# Editing a minibinder against an Hsp90 activator homologue

The target is the Activator of Hsp90 ATPase homologue 1/2-like C-terminal domain-containing protein from Xanthomonadales.

Target sequence: MARTTLQADLAERQVILTRDFQAPRELVFQAFTDAGALARWWGPHGFNTEIVENQVQAGGRYHFVMRDGEGNAYPVRGQYVEVTPPGRLVMTDDCSCMPPEWLREHAADEMARGEAIVNTSVTTFEDLGDGRTRMRMEITCPNNRLRDGLVKAGMNEGWGESFEKLDAALRTP

Starting binder sequence: MMYSKFLRKIREFFKEFRKKAKELKKNPEYKNQTLYDLVEFLIKESGNEETYYYLKKSKEDGYFFDFKDD

Every structure and outcome here is a computational prediction, not a laboratory measurement.

## 1. Y3V+E50Y

What happens when Y3V shrinks a side chain in the binder's N-terminal loop and E50Y puts an aromatic ring on helix 3?

Prediction: The mutant scores above the starting design and becomes the template, the running best on which further edits are made. Binder E50 touches only target P99, whereas Y50 also lies against E101 and W102. A ring plausibly suits this proline and tryptophan surface better than an acid near the acidic E101. V3 keeps target M98 and A153 but gives up L150, M155 and a hydrogen bond to D93, while binder M1 moves onto target C95 and L150. Either edit could account for the gain.

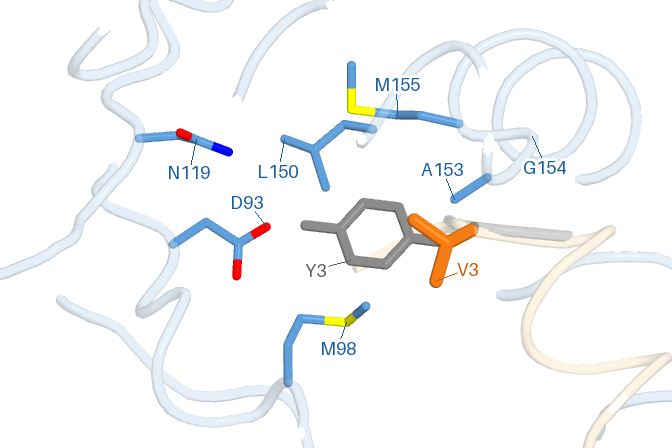
Y3V near target D93, M98 and A153, with the old side chain in gray, the new one in orange and target residues in blue. Dashes in these pictures mark polar contacts in a single prediction; the discussion ignores those that don't recur across predictions.

## 2. M2I+F6L+S58A

How does the binder respond to M2I in its N-terminal loop, F6L in helix 1 and S58A in helix 3?

Prediction: It is expected to bind worse than the template. F6 spans target M98, P99, W102 and A153, but the smaller leucine reaches only A153. I2 keeps most of methionine's contacts, missing target S162, and A58 cannot make serine's hydrogen bond to the target A73 backbone. The lost aromatic packing is a likely cause, though it is not tested alone.

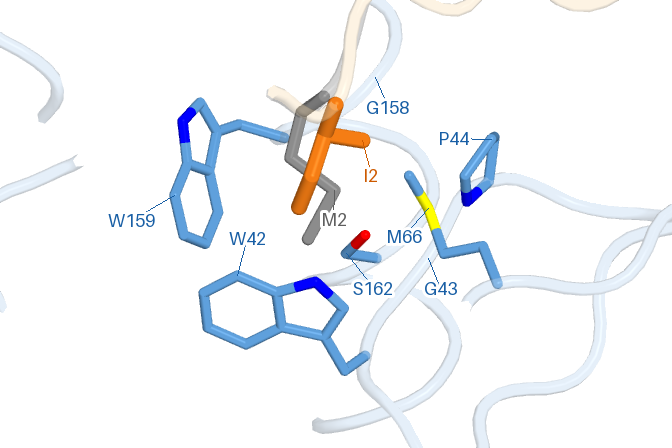
M2I beside target W42, G43, W159 and S162.

## 3. S4G+Y50L+Y54F

What follows from trimming side chains with S4G in helix 1 and Y50L+Y54F in helix 3?

Prediction: Predicted affinity is lower than the template's. S4 rests against target P44 and hydrogen-bonds to the backbone at G154 and G158, whereas glycine only grazes the site. L50 retains target P99 but lets go of E101 and W102. F54 preserves the packing against target Y74 and P99, so the other two edits seem the likelier causes.

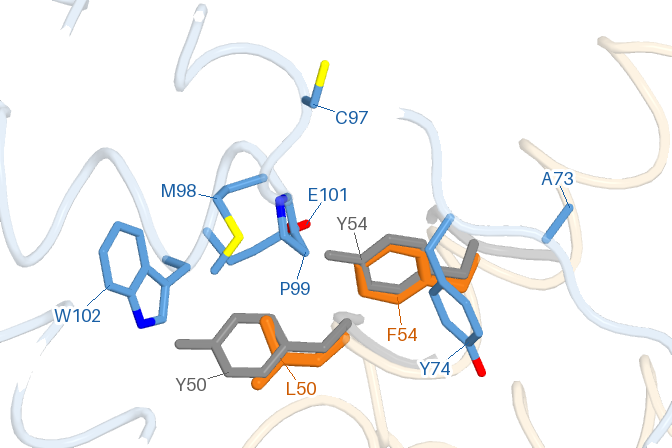
Y54F and Y50L with target Y74, P99, E101 and W102.

## 4. S4Q+Y54L

S4Q lengthens a polar side chain at the start of helix 1, and Y54L removes a ring from helix 3. How does the pair fare?

Prediction: This mutant scores far below the template. Q4 gains a hydrogen bond to target E161 but loses serine's bond to the G158 backbone. Where Y54 sits firmly on target Y74 and P99, L54 merely brushes N72 and Y74. Binder Y53 also loses its hold on target S96 and C97, suggesting that helix 3 is less well seated.

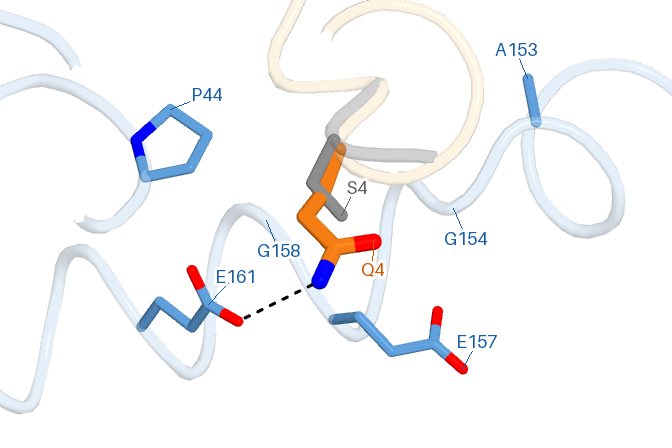
S4Q among target P44, G154, G158 and E161.

## 5. I10M+F65K

Does the outlook change with I10M in helix 1 and F65K in the binder's C-terminal loop?

Prediction: Predicted binding is about the same, and the edits are not kept. Methionine touches target Y74 just as isoleucine does. K65 trades phenylalanine's contact with target G71 for one with R67, bringing positive charges together. Both positions appear tolerant, although opposing effects could be cancelling.

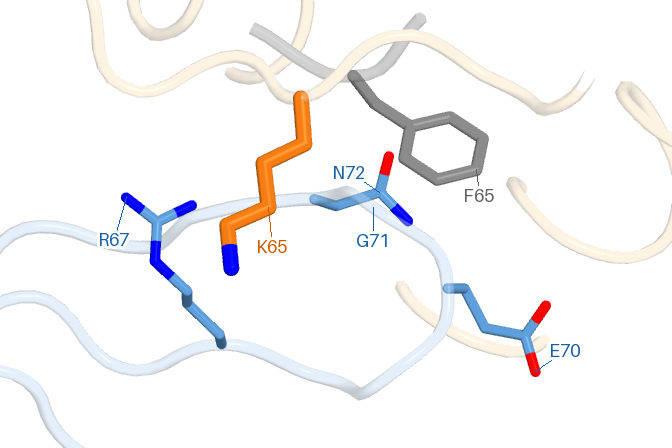
F65K near target R67, G71 and N72.

## 6. M1L+R8H+Y53L

What is the effect of M1L at the N-terminus, R8H in helix 1 and Y53L in helix 3?

Prediction: Together they are predicted to impair binding severely. R8 forms a salt bridge with target E161 and a hydrogen bond to the H45 backbone. The shorter, mostly neutral histidine makes neither and leans on target F47. Y53 covers target C97 through P100 and bonds to the S96 backbone, while L53 only skims P100 and R104. L1 keeps methionine's partners, which points toward binder positions 8 and 53.

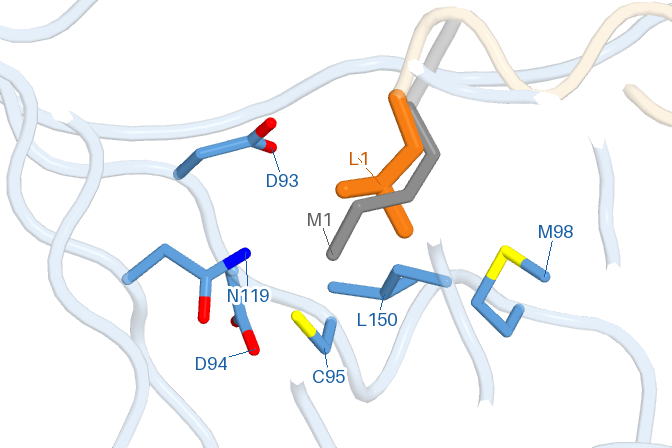
M1L beside target D93, C95, M98 and L150.

## 7. M1Y+S4Y+F67T

Suppose M1Y+S4Y adds rings at the binder's N-terminal end while F67T removes one from its C-terminal loop. What results?

Prediction: A much weaker binder is expected. Y1 adds hydrogen bonds to target D93 and M98, and Y4 bonds to target E161 but loses the bond to G158. Binder R8 meanwhile loses its links to target H45 and E161, perhaps displaced by the bulky Y4. T67 gives up only a faint contact with target N72. New hydrogen bonds can evidently come at the cost of existing ones.

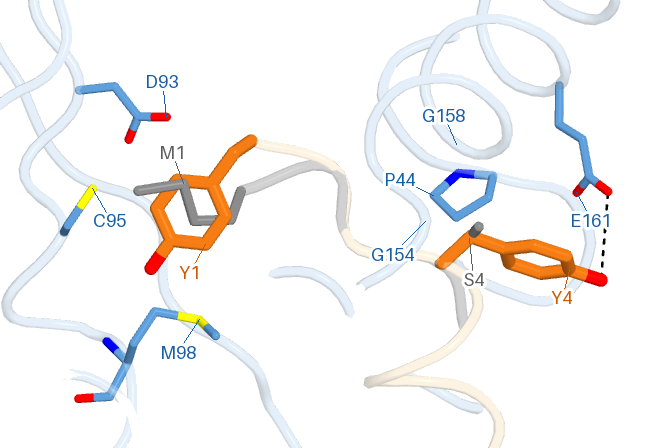
M1Y and S4Y with target P44, D93, M98 and E161.

## 8. S4W+E49H

Where does a mutant with S4W in helix 1 and E49H in helix 3 stand?

Prediction: It scores below the template. W4 reaches target G43 and M66, but serine's bonds to G154 disappear, and binder L7 loses its own contact with target M66. The large ring may be competing with its neighbor for space. H49 removes the charge repulsion between binder E49 and target E101, along with most of that contact.

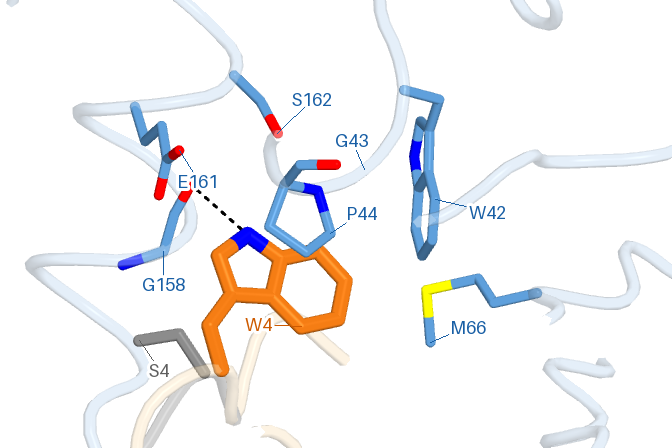
S4W near target G43, P44, M66 and G158.

## 9. Y54E+Y63F

What comes of replacing two binder tyrosines, with Y54E in helix 3 and Y63F in the following loop?

Prediction: The mutant is predicted to bind far worse. E54 has no lasting contact, abandoning target Y74 and P99, a largely nonpolar patch that probably suits a charge poorly. In a rearranged pose, F63 leaves target V65, R67 and A73 and occupies that patch instead. As in mutant 4, a large drop accompanies loss of the ring at binder position 54.

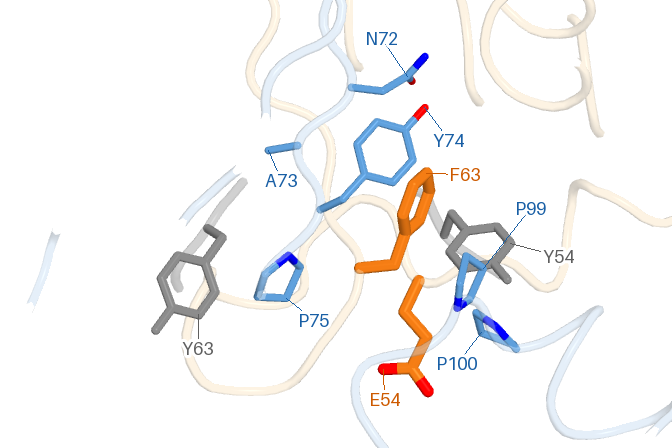
Y63F and Y54E near target N72, Y74 and P99, with the old binder superimposed on the new pose.

## 10. V3R+R8K+Y50T

How do V3R in the N-terminal loop, R8K in helix 1 and Y50T in helix 3 compare with the template?

Prediction: Predicted affinity is much lower. K8 preserves the salt bridge to target E161 but not arginine's bond to the H45 backbone. T50 holds target P99 without reaching E101 or W102. R3 adds target L150 to valine's M98 and A153, yet places a charge among nonpolar residues. Any of these changes may contribute.

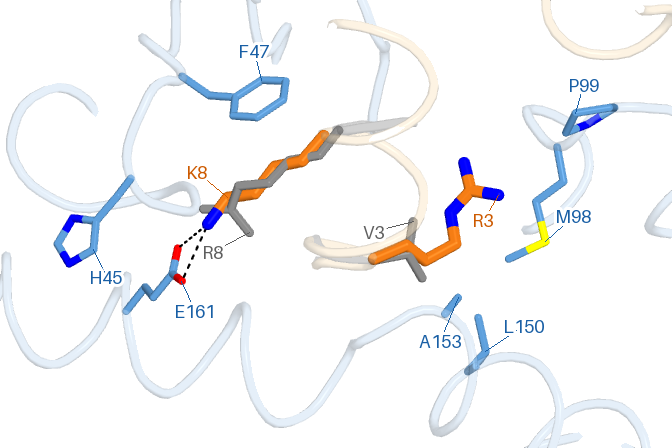
V3R and R8K with target H45, F47, M98, L150 and E161.

## 11. L7R+R8G

What if adjacent residues in helix 1 change through L7R+R8G?

Prediction: The design scores far below the template, and its position on the target cannot be modelled reliably. In the template, L7 nestles against target F47, M66 and Y74, while R8 engages target H45 and E161. Putting a charge in that hydrophobic site, removing a salt bridge and loosening the helix with glycine are all possible explanations.

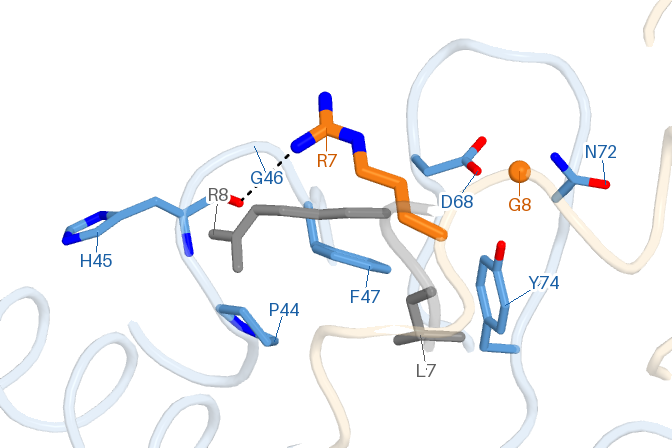
L7R and R8G with target H45, F47 and Y74.

## 12. F6K+K15Q

Helix 1 gains a lysine through F6K and loses one through K15Q. What is the net effect?

Prediction: Binding is predicted to be greatly impaired. The placement is too uncertain to read new contacts, so only the old ones offer clues. K15 scarcely meets target E70, whereas F6 lies against target M98, P99, W102 and A153. A charge replacing that ring is the likelier problem, consistent with the lost packing in mutant 2.

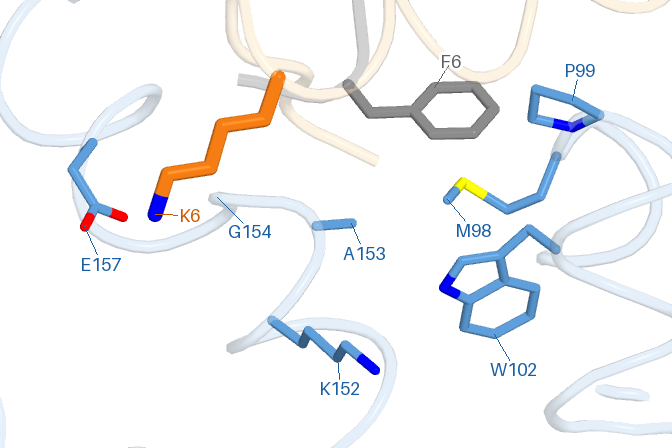
F6K with target M98, P99, W102 and A153.

## 13. V3F+F17Y+T51V

How does V3F in the N-terminal loop play out alongside F17Y in helix 1 and T51V in helix 3?

Prediction: This is expected to be a weaker binder. F3 keeps target M98 and A153 and adds L150, while binder M2 slips off target P44. Binder positions 17 and 51 have no persistent target contact before or after. The contacts do not clearly explain the decline.

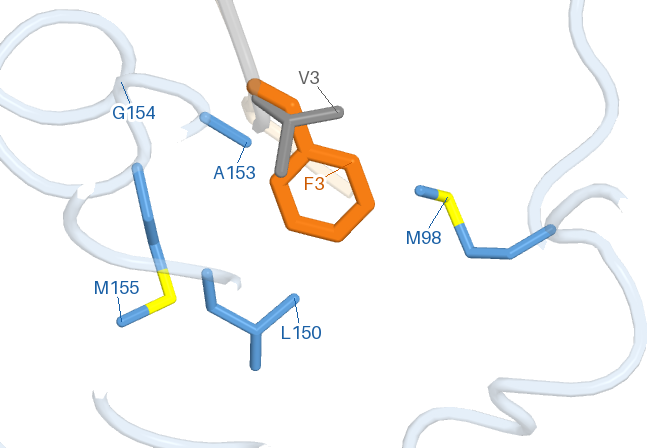
V3F beside target M98, L150 and A153.

## 14. K5R+E49L

K5R keeps a positive charge on helix 1, and E49L takes a negative one off helix 3. How does the mutant compare?

Prediction: It is predicted to bind much worse than the template. R5 bonds to the target K152 backbone but forfeits lysine's salt bridge with E157. L49 no longer meets target E101. Packing also suffers elsewhere, as binder F6, L7 and Y50 lose target M98, M66 and P99, respectively. Conserving a charge need not conserve its interactions.

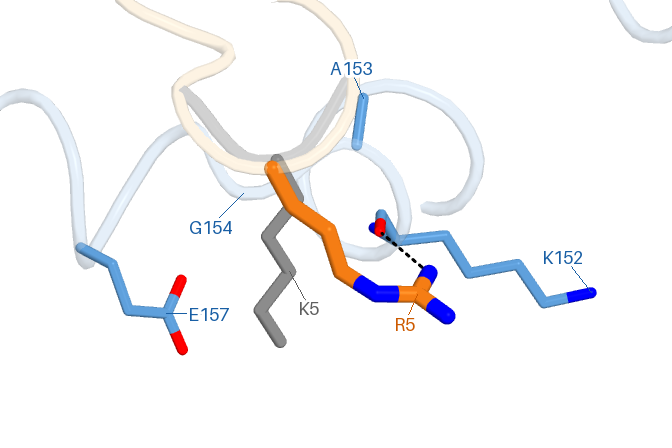
K5R near target K152, A153, G154 and E157.

## 15. S4K+Y63Q

What do S4K in helix 1 and Y63Q in the C-terminal loop do together?

Prediction: They lower predicted affinity. K4 forms a salt bridge with target E161 but lacks serine's bond to the G158 backbone. Q63 hydrogen-bonds to target R67 and keeps A73, while losing tyrosine's packing against V65. The new polar links apparently do not repay the lost fit.

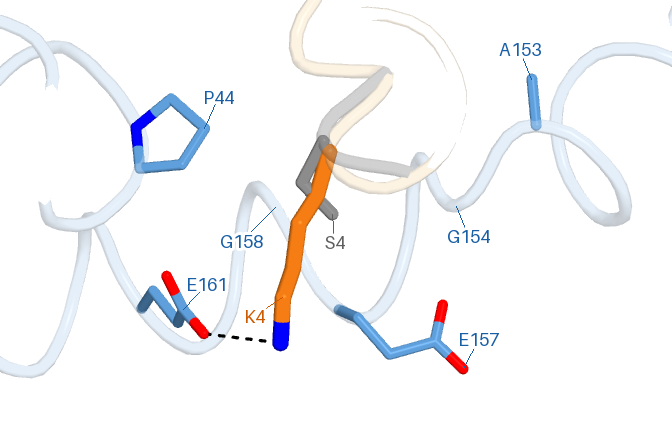
S4K among target P44, E157, G158 and E161.

## 16. M2R+S4K

What happens when S4K is paired instead with M2R in the N-terminal loop?

Prediction: The result scores far below the template, with no dependable binding arrangement. In the template, M2 lies in a largely nonpolar site that includes target W42 and W159, where arginine probably fits poorly. The drop exceeds that of mutant 15, which also carries S4K. This casts suspicion on M2R without isolating it.

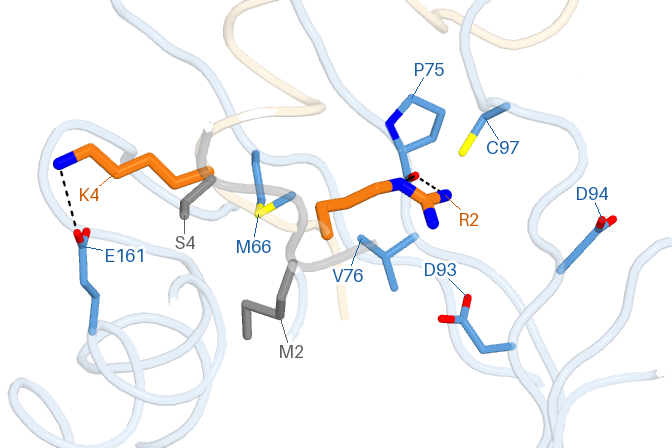
M2R and S4K with target M66, V76, D93 and E161.

## 17. K57F+S58A+D61E

How does the binder fare with K57F+S58A+D61E, all toward the end of helix 3?

Prediction: These edits are predicted to improve binding, and the mutant becomes the template. K57 touches target P75 but sits near the similarly charged R77. F57 removes that repulsion and spreads over target V65, A73, Y74 and P75. Binder Y54 gains target P75, and binder Y63 gains a hydrogen bond to target E50. In exchange, A58 loses the bond to the target A73 backbone, and E61 lacks aspartate's salt bridge to target R77. The new ring plausibly outweighs these losses, but the edits are not separated.

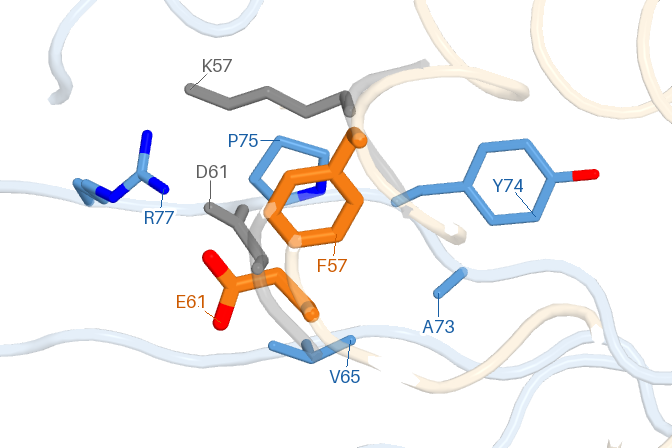
K57F and D61E near target V65, A73, Y74, P75 and R77.

## What the predictions favor

The best design overall is mutant 17, which carries Y3V+E50Y+K57F+S58A+D61E relative to the start and has a confidently predicted interface.

Final binder sequence: MMVSKFLRKIREFFKEFRKKAKELKKNPEYKNQTLYDLVEFLIKESGNEYTYYYLKFAKEEGYFFDFKDD

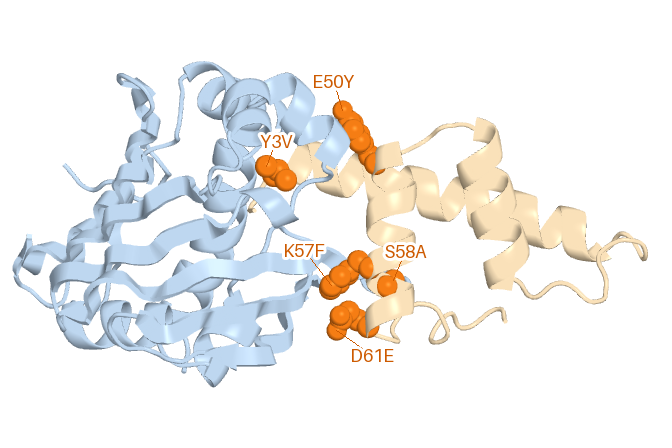
The whole final complex, with the target in pale blue, the binder in pale orange and side chains that differ from the start as orange spheres.

Because every mutant combines edits, preferences at single positions are inferences. At the binder's N-terminal end, the predictions favor hydrophobic anchors: M2 against target W42 and W159, F6 against target M98, P99 and W102, and L7 against target F47, M66 and Y74. They also favor a compact valine at position 3 and serine at position 4, whose small polar side chain suits the target backbone at G154 and G158. Binder K5 and R8 supply salt bridges to target E157 and E161.

Along helix 3, the predictions favor aromatic rings. Binder Y50 and Y53 cover the target surface around P99, while binder Y54 and F57 cover the target strand around Y74 and P75. Binder positions 10 and 65 appear more permissive.

The changes to avoid are charges at binder positions 2, 3, 6, 7 and 54, glycine or larger residues in place of S4, and loss of the rings at 6, 50, 53 and 54. Even exchanges between lysine and arginine at positions 5 and 8 appear only in mutants predicted to bind much worse.